The binder covered a surface of a DUF4189 domain-containing protein from Lysobacter that is assembled from several separate stretches of the chain. Two loops, one beside a tryptophan and the other near the C-terminus, form one side of this surface. Short strand segments and an exposed proline occupy the middle, and a helix carrying an arginine and an isoleucine borders the other side. The structures and binding effects described here may be plausible, but all were computed and none was measured.

The target sequence, which may be one domain of the protein, was: MNVKVIIGFTVALLTLAGTAYAEGGCPQGFYPQNSPSVKSCIPFPSAGGGAVQTGPQWSSRWGAIAQDPTNGVLGAVANRDSKRAAQNDSIAECRSRGGANCKVELAYTNQCVVTIQGSTAIDNAQAPSIERATQIGMEACEKRGDADCHIYYKACSLPVRVR

The starting design, a helical minibinder of 79 residues, was: NKTIEEKFDEFFEKHPDAFGEERDKMKEAGLLDELVSKLEEKGVSEEEANEVMNAMSEDLEPEEAGVLMPLLKYVAAER

In silico complex, binder last:
């Protein structure tokens, strides 16, 4: 039912239907396709329309940082499907870089992480954005009085739409 | 019995540094007030909270979703 320039060309799969189009014989949650050449029922795209979402539309993402505390080698990963996958992959990354005794230092979900390195220690900070996580981590490093506070690692593992 | 707004306040008080800026942005945009209103209308079980989240999903940025997912889980868990 798009009546613009395409009336003569386009099968009315593109017809705009009001909420009252149900008189075309469609089940509840569907609207008729009002085209002279095509008759079918199209599900509404909203919660009142056909494909009801029974589970979350957003999927959690995970990241992790593993480190060998004896030599400081760090392995970090992001955007994994589960906590376990992130932890295991961070250890594997740490080992591939020369860590012998890699242990998970941090696992996080649905946030960004920034690792700030100073002269005496590191700070891991989490927030919804890199910018905010950096502010938190830099403030902690500077408040400790460390020299040369700087970003060593940054990544995001934010939710992704899956429907 | 705590209101939904009181539970929201509790959640954000637990994460003031990480989530405070995002809370303020979402409040200015009217997102949090809309969320409270929908939860009061629908309910706060985990399934109902997921339905509200899904209905708002096209208007959300990933950063907003990253805050709202644990927020709604917190609200549902406090039943």
């Amino acid at each position: 039912m798009n009546v613009k320039v395409i009336i003569g060309f386009t099968v009315a799969l593109l017809t705009l239907a009001g909420t009252a189009y149900a008189e075309g014989g469609c089940p509840q949650g569907f609207y008729p396709q009002n085209s002279p050449s095509v008759k079918s029922c199209i599900p509404f795209p909203s919660a009142g329309g056909g494909a009801v979402q029974t589970g979350p539309q957003w999927s959690s993402r995970w990241g992790a940082i593993a480190q060998d505390p004896t030599n400081g080698v760090l392995g970090a990963v992001a955007n994994r499907d589960s906590k376990r996958a992130a932890q295991n992959d961070s250890i594997a990354e740490c080992r591939s870089r020369g860590g012998a005794n890699c242990k998970v230092e941090l696992a996080y979900t649905n946030q960004c992480v920034v690792t700030i390195q100073g002269s005496t220690a590191i700070d891991n900070a989490q927030a919804p954005s890199i910018e905010r996580a950096t502010q938190i981590g830099m403030e902690a490093c500077e408040k400790r009085g460390d020299a040369d506070c700087h970003i060593y690692y940054k990544a995001c593992s934010l939710p992704v739409r899956v429907r | 019995n705590k209101t939904i707004e009181e539970k929201f306040d509790e959640f954000f008080e637990k994460h003031p540094d990480a989530f405070g800026e995002e809370r303020d942005k979402m409040k200015e945009a009217g997102l949090l007030d809309e969320l409270v209103s929908k939860l009061e209308e629908k309910g706060v079980s985990e399934e109902e909270a997921n339905e509200v989240m899904n209905a708002m999903s096209e208007d959300l940025e990933p950063e907003e979703a990253g805050v709202l997912m644990p927020l709604l889980k917190y609200v549902a868990a406090e039943r």

In the starting model, the binder's M53, S57, L60, A65 and M69 gathered around target W58, while its N54 hydrogen-bonded to the backbone of target G55 and Q57. The binder's fifth helix ran across target P128, L158 and P159. A binder loop comprising D17, A18 and F19 reached target Q111, A127, P128, R132 and I136. A script chose the replacements, and each variant was built on and compared with the best design so far, termed the reference.

P70L gave a higher predicted affinity than the starting design. The proline, in the binder's fifth helix, had made no lasting contact with the target, whereas leucine packed against target Q111. The longer side chain probably supplied the missing reach, and removing a proline may also have steadied the helix. Elsewhere, binder E21 formed a salt bridge with target R132, and a backbone hydrogen bond to target R161 passed from binder S57 to E58. S57 also lost its hydrogen bond to target W58. This variant became the reference.

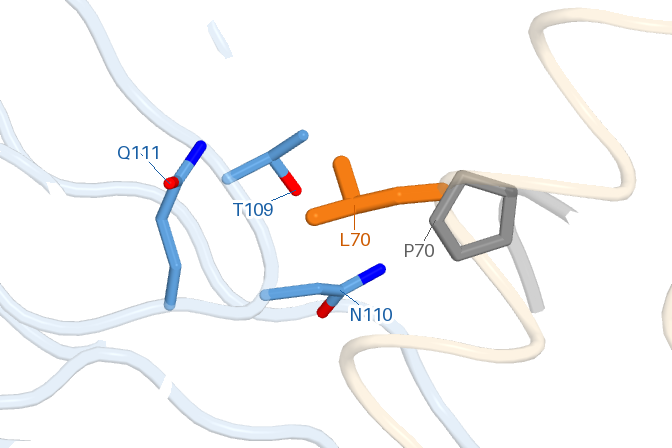
P70L near target T109, N110 and Q111, with the old side chain in gray, the new one in orange and target residues in blue. Only one of the repeated predictions is pictured each time, with dashes for its possible hydrogen bonds; the text counts only contacts that most of the models share.

With F8I/K42R, predicted affinity was higher again. Position 8 lies in the binder's first helix and position 42 in its third, and neither engaged the target steadily before or after replacement. The contacts therefore did not explain the gain. An effect on the binder's own fold was possible, but could not be assigned to either replacement. Both were carried forward.

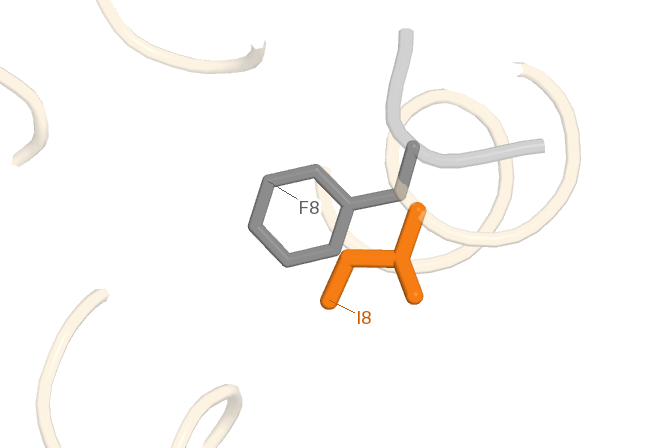
F8I, with no target residue close enough to be drawn.

K38I/E64I left predicted affinity essentially unchanged. The two charged binder residues, in the third and fifth helices, had no stable target partners, and of the isoleucines only I38 grazed the target, at Y31. The binder shifted, gaining a backbone hydrogen bond from its A18 and a salt bridge from its E22, both to target R132, while its A65 left target P159. The added hydrophobic groups seemed to find little to bury themselves against, and the reference was retained.

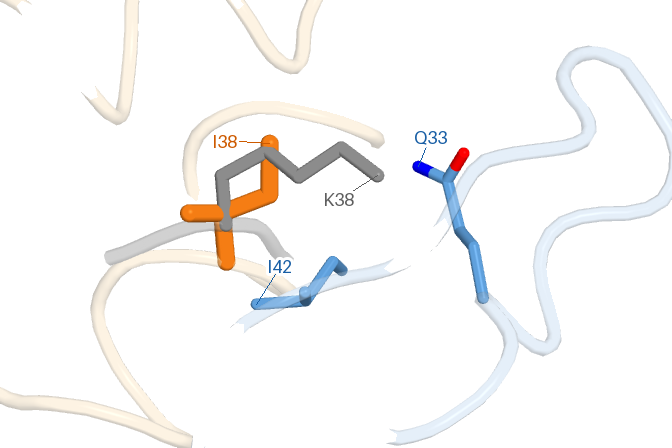
K38I with target Q33 and I42, the old binder superimposed on the new pose.

Predicted affinity was much lower for F19I. In the loop after the binder's first helix, phenylalanine had spanned target Q111 and P128. Isoleucine kept only the P128 contact, and the binder moved on the target. A flat aromatic ring is well suited to lying against a proline, and the shorter, β-branched isoleucine may have fitted this loop poorly. The replacement was discarded.

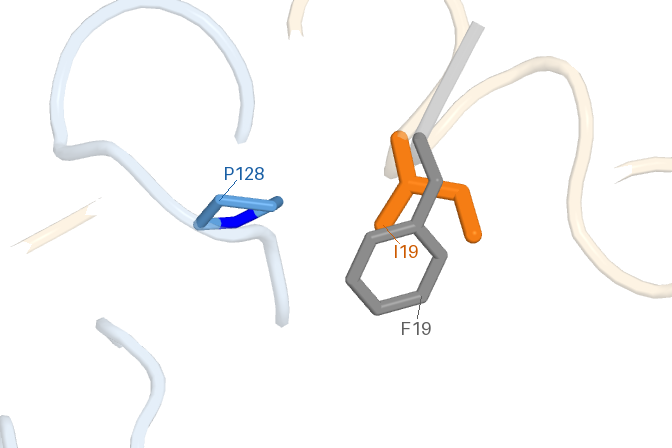
F19I beside target P128, with the old binder overlaid on the new pose.

N50S/L60N also produced a much lower predicted affinity. N50, in the binder's fourth helix, had rested against target P56, and L60, in the following loop, against target W58. Neither serine nor asparagine maintained these contacts. The pose changed, binder M69 came away from target W58, and binder E58 lost its backbone hydrogen bond to target R161. Poorer coverage of the target's tryptophan and proline was a likely cause, although the two replacements could not be separated. Neither was kept.

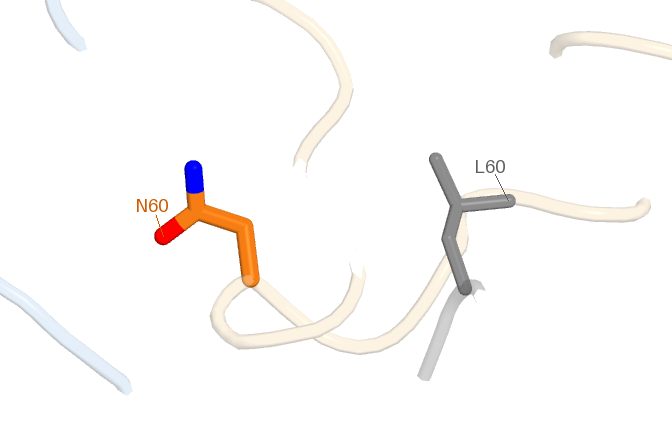
L60N, with the old binder overlaid on the new pose and no target residue near enough to be drawn.

For D17I, predicted affinity was lower than that of the reference. Like the aspartate, isoleucine at this binder loop position made a backbone hydrogen bond to target R132 and packed against target I136, so the contacts offered no direct explanation. The aspartate's negative charge may have complemented the nearby arginine, or its side chain may have helped to shape the loop. D17 was retained.

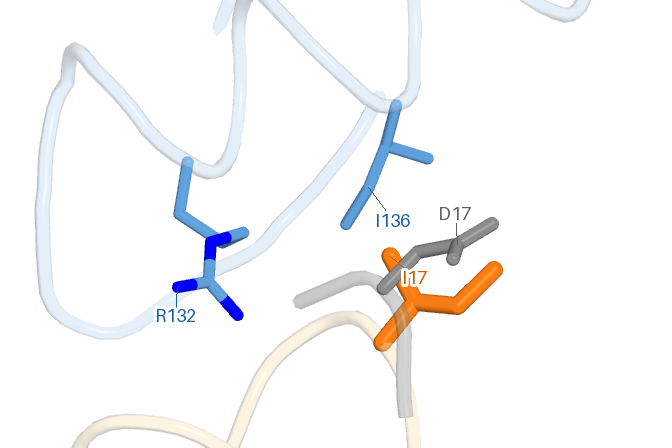
D17I next to target R132 and I136.

The variant F19L/L70N had about the same predicted affinity as the reference. Binder L19 touched target P128 but not Q111. Binder N70 exchanged the leucine's packing on target Q111 for hydrogen bonds to target N110 and the backbone of T109, and binder A65 lost contact with target P159. Since both L19 and I19 lacked the Q111 contact, its absence alone was unlikely to explain the earlier result with F19I. Leucine may have suited the loop better than isoleucine, or the new hydrogen bonds may have offset a loss. The reference stood.

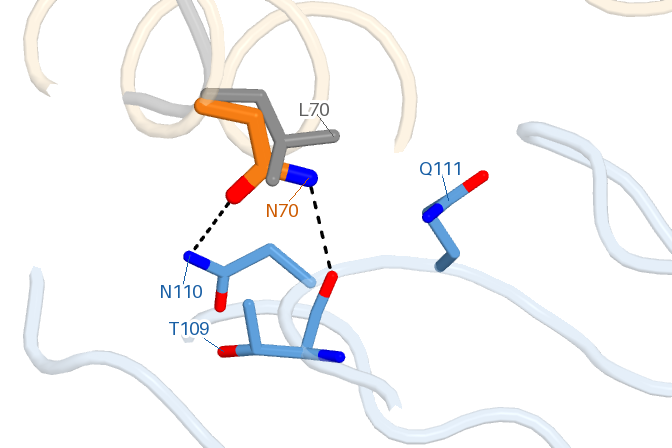
L70N with target T109, N110 and Q111, the old binder superimposed on the new pose.

E58Q made no appreciable difference to predicted affinity. The glutamate, in the loop before the binder's fifth helix, had formed a backbone hydrogen bond with target R161, whereas glutamine had no persistent contact. Neither that bond nor the negative charge appeared to contribute much, as might be expected where water can take over a polar interaction. The replacement was not adopted.

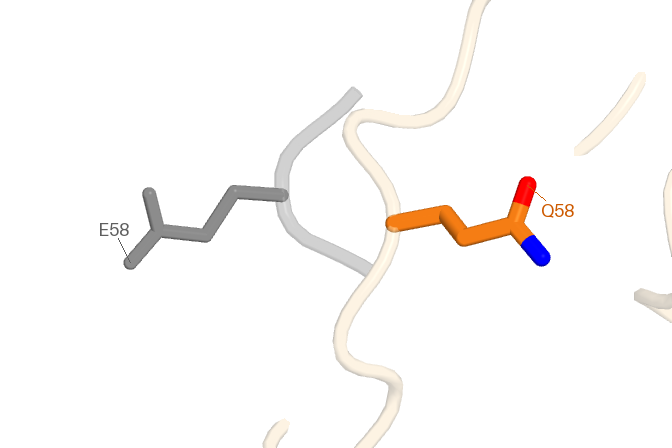
E58Q, with the old binder overlaid on the new pose and no target residue within drawing range.

A higher predicted affinity resulted from E22N/L70I. In the binder's second helix, asparagine packed against target P128 just as glutamate had. At binder position 70, isoleucine preserved the contact with target Q111 and added one with N110, while binder E63 lost its contact with target L158. Branching close to the backbone may have let isoleucine sit more snugly against the target strand, though the removal of charge at position 22 could also have contributed. The pair entered the reference together.

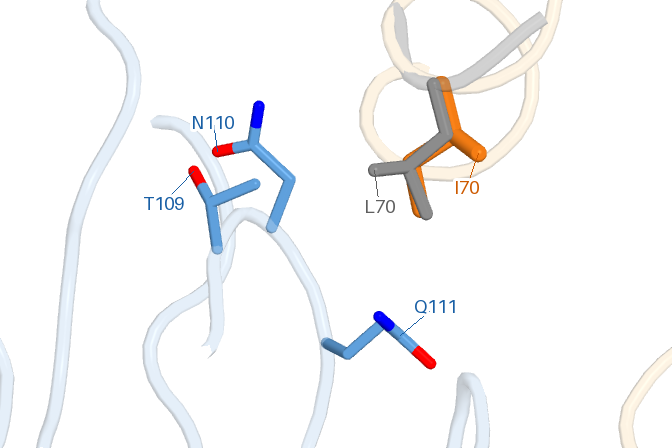
L70I alongside target T109, N110 and Q111.

P62E/K73F had a much lower predicted affinity, and the complex could no longer be modelled with confidence. In the reference, P62 at the start of the binder's fifth helix packed against target L158, and K73 further along it only brushed target W62. Glutamate would have brought a charge to a hydrophobic patch, and phenylalanine would have added a rigid ring at the margin of the interface. Either might have been responsible, and both were rejected.

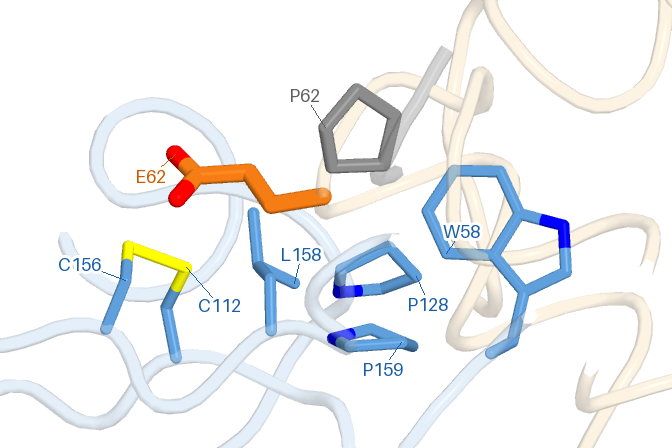
P62E, with the variant laid onto the earlier design's pose, among target W58, C112, P128, C156, L158 and P159.

Predicted affinity was lower with D17G/L60A. Glycine gave up the backbone hydrogen bond to target R132 and remained only marginally in touch with that residue and I136. Binder L60 by now only skimmed target W58 and R161, and alanine kept a faint contact with W58. Binder S57 regained its hydrogen bond to target W58, while binder A65 lost target P159. A looser loop at position 17 was a reasonable explanation, but a cost from L60A could not be excluded. The reference was kept.

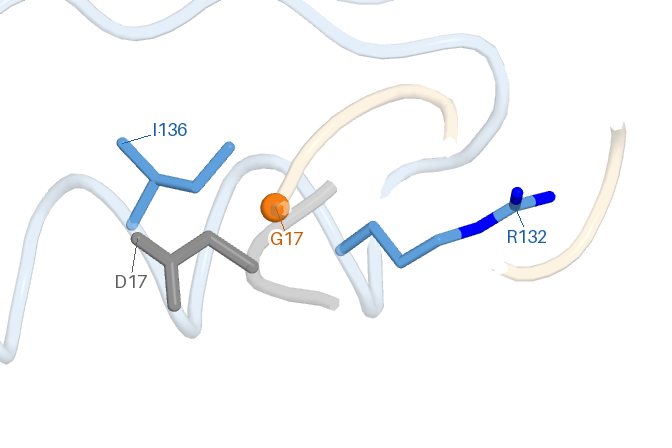
D17G near target R132 and I136.

For E58K/P62D, predicted affinity was much lower, and no reliable binding arrangement emerged. Binder E58 had been hydrogen-bonded through the backbone to target R161, which a lysine might repel, and aspartate replaced the binder proline that lay against target L158. Both variants with an acid at position 62 had thus lost a credible pose, suggesting that this patch disfavored negative charge, although each carried a second replacement. Neither change was taken forward.

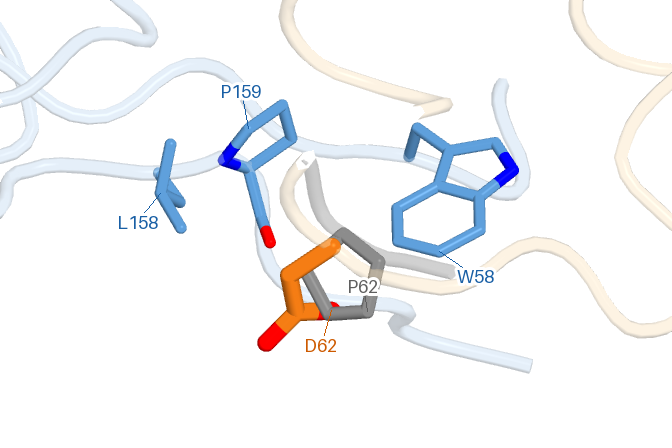
P62D with target W58, L158 and P159, the variant placed in the earlier design's pose.

E61D/P62A was roughly level with the reference in predicted affinity. Binder loop position 61 made only glancing contact with target W58 as either acid. Alanine at binder position 62 still packed against target L158, although binder A65 lost its contact with target P159. The proline ring therefore seemed dispensable, provided that a small nonpolar group took its place. The reference was unchanged.

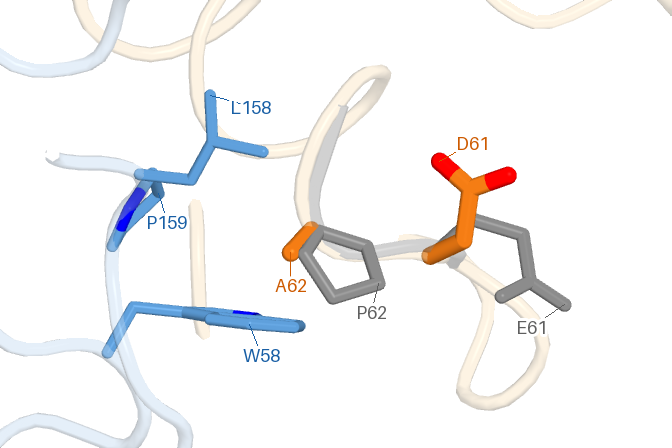
P62A and E61D near target W58, L158 and P159, with the old binder superimposed on the new pose.

Y74R led to a much lower predicted affinity and left the binder's placement uncertain. The tyrosine, in the binder's fifth helix, had no steady target contact, so no lost interaction across the interface accounted for the result. Its ring may have supported the binder's own packing, or the long, charged arginine may have been poorly accommodated near the target. Y74 was retained.

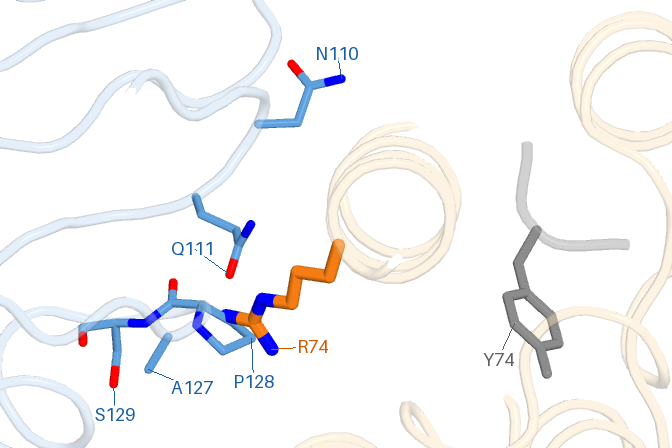
Y74R, with the variant laid onto the earlier design's pose, near target N110, Q111, A127, P128 and S129.

With D17S/G66T, predicted affinity was much lower. Serine preserved the aspartate's contacts with target R132 and I136. G66, in the binder's fifth helix, had scarcely touched target N110 and P159, whereas threonine packed against both and against L158, and hydrogen-bonded to the N110 backbone. Meanwhile, binder A18, F19 and A65 lost their contacts with target A127, Q111 and P159, respectively. Threonine may have acted as a wedge where the helix needed to lie close, but every variant lacking D17 had fared worse, so the serine may have shared responsibility. The pair was discarded.

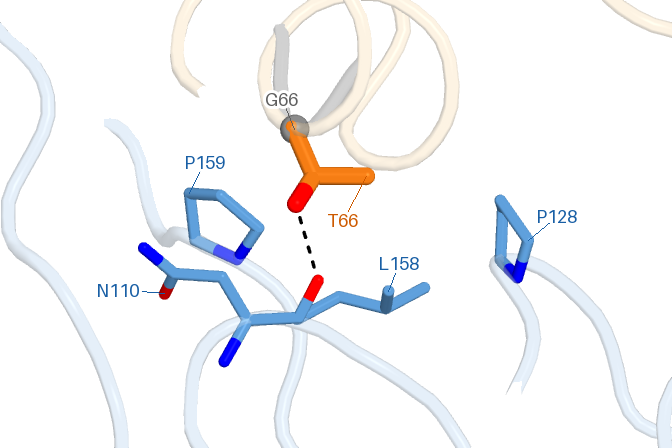
G66T among target N110, P128, L158 and P159, with the old binder overlaid on the new pose.

The best design overall was the reference carrying F8I/E22N/K42R/P70I. Its predicted affinity was much higher than that of the starting design, and its interface was modelled with confidence.

Its sequence was: NKTIEEKIDEFFEKHPDAFGENRDKMKEAGLLDELVSKLEERGVSEEEANEVMNAMSEDLEPEEAGVLMILLKYVAAER

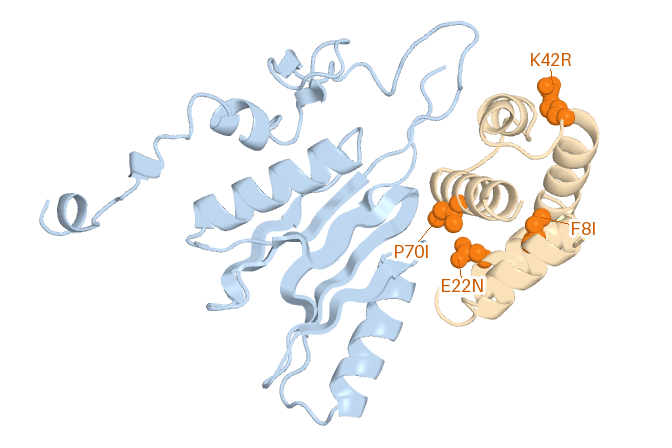
The final complex, with the target in pale blue, the binder in pale orange and the side chains that differ from the start as orange spheres.

Taken together, the predictions favored a binder that laid nonpolar side chains closely over the target's W58, P128, L158 and P159. Binder M53, A65 and M69 covered the tryptophan, and N50 and N54 held the adjoining target loop, although of these only N50 was varied, and only in a pair. F19, N22, E63 and V67 surrounded target P128, with phenylalanine the best-supported choice at position 19. The models favored an aliphatic residue at binder position 70 against target N110 and Q111, with isoleucine in the best design, along with proline or alanine at position 62 and aspartate at position 17 beside target R132. They also supported keeping I8, R42 and Y74, despite their lack of steady target contacts. Isoleucine at binder position 17 or 19 and arginine at 74 were disfavored individually. Acids at position 62, added bulk at 66 and smaller residues at 50 and 60 also appeared best avoided, on the weaker evidence of paired replacements.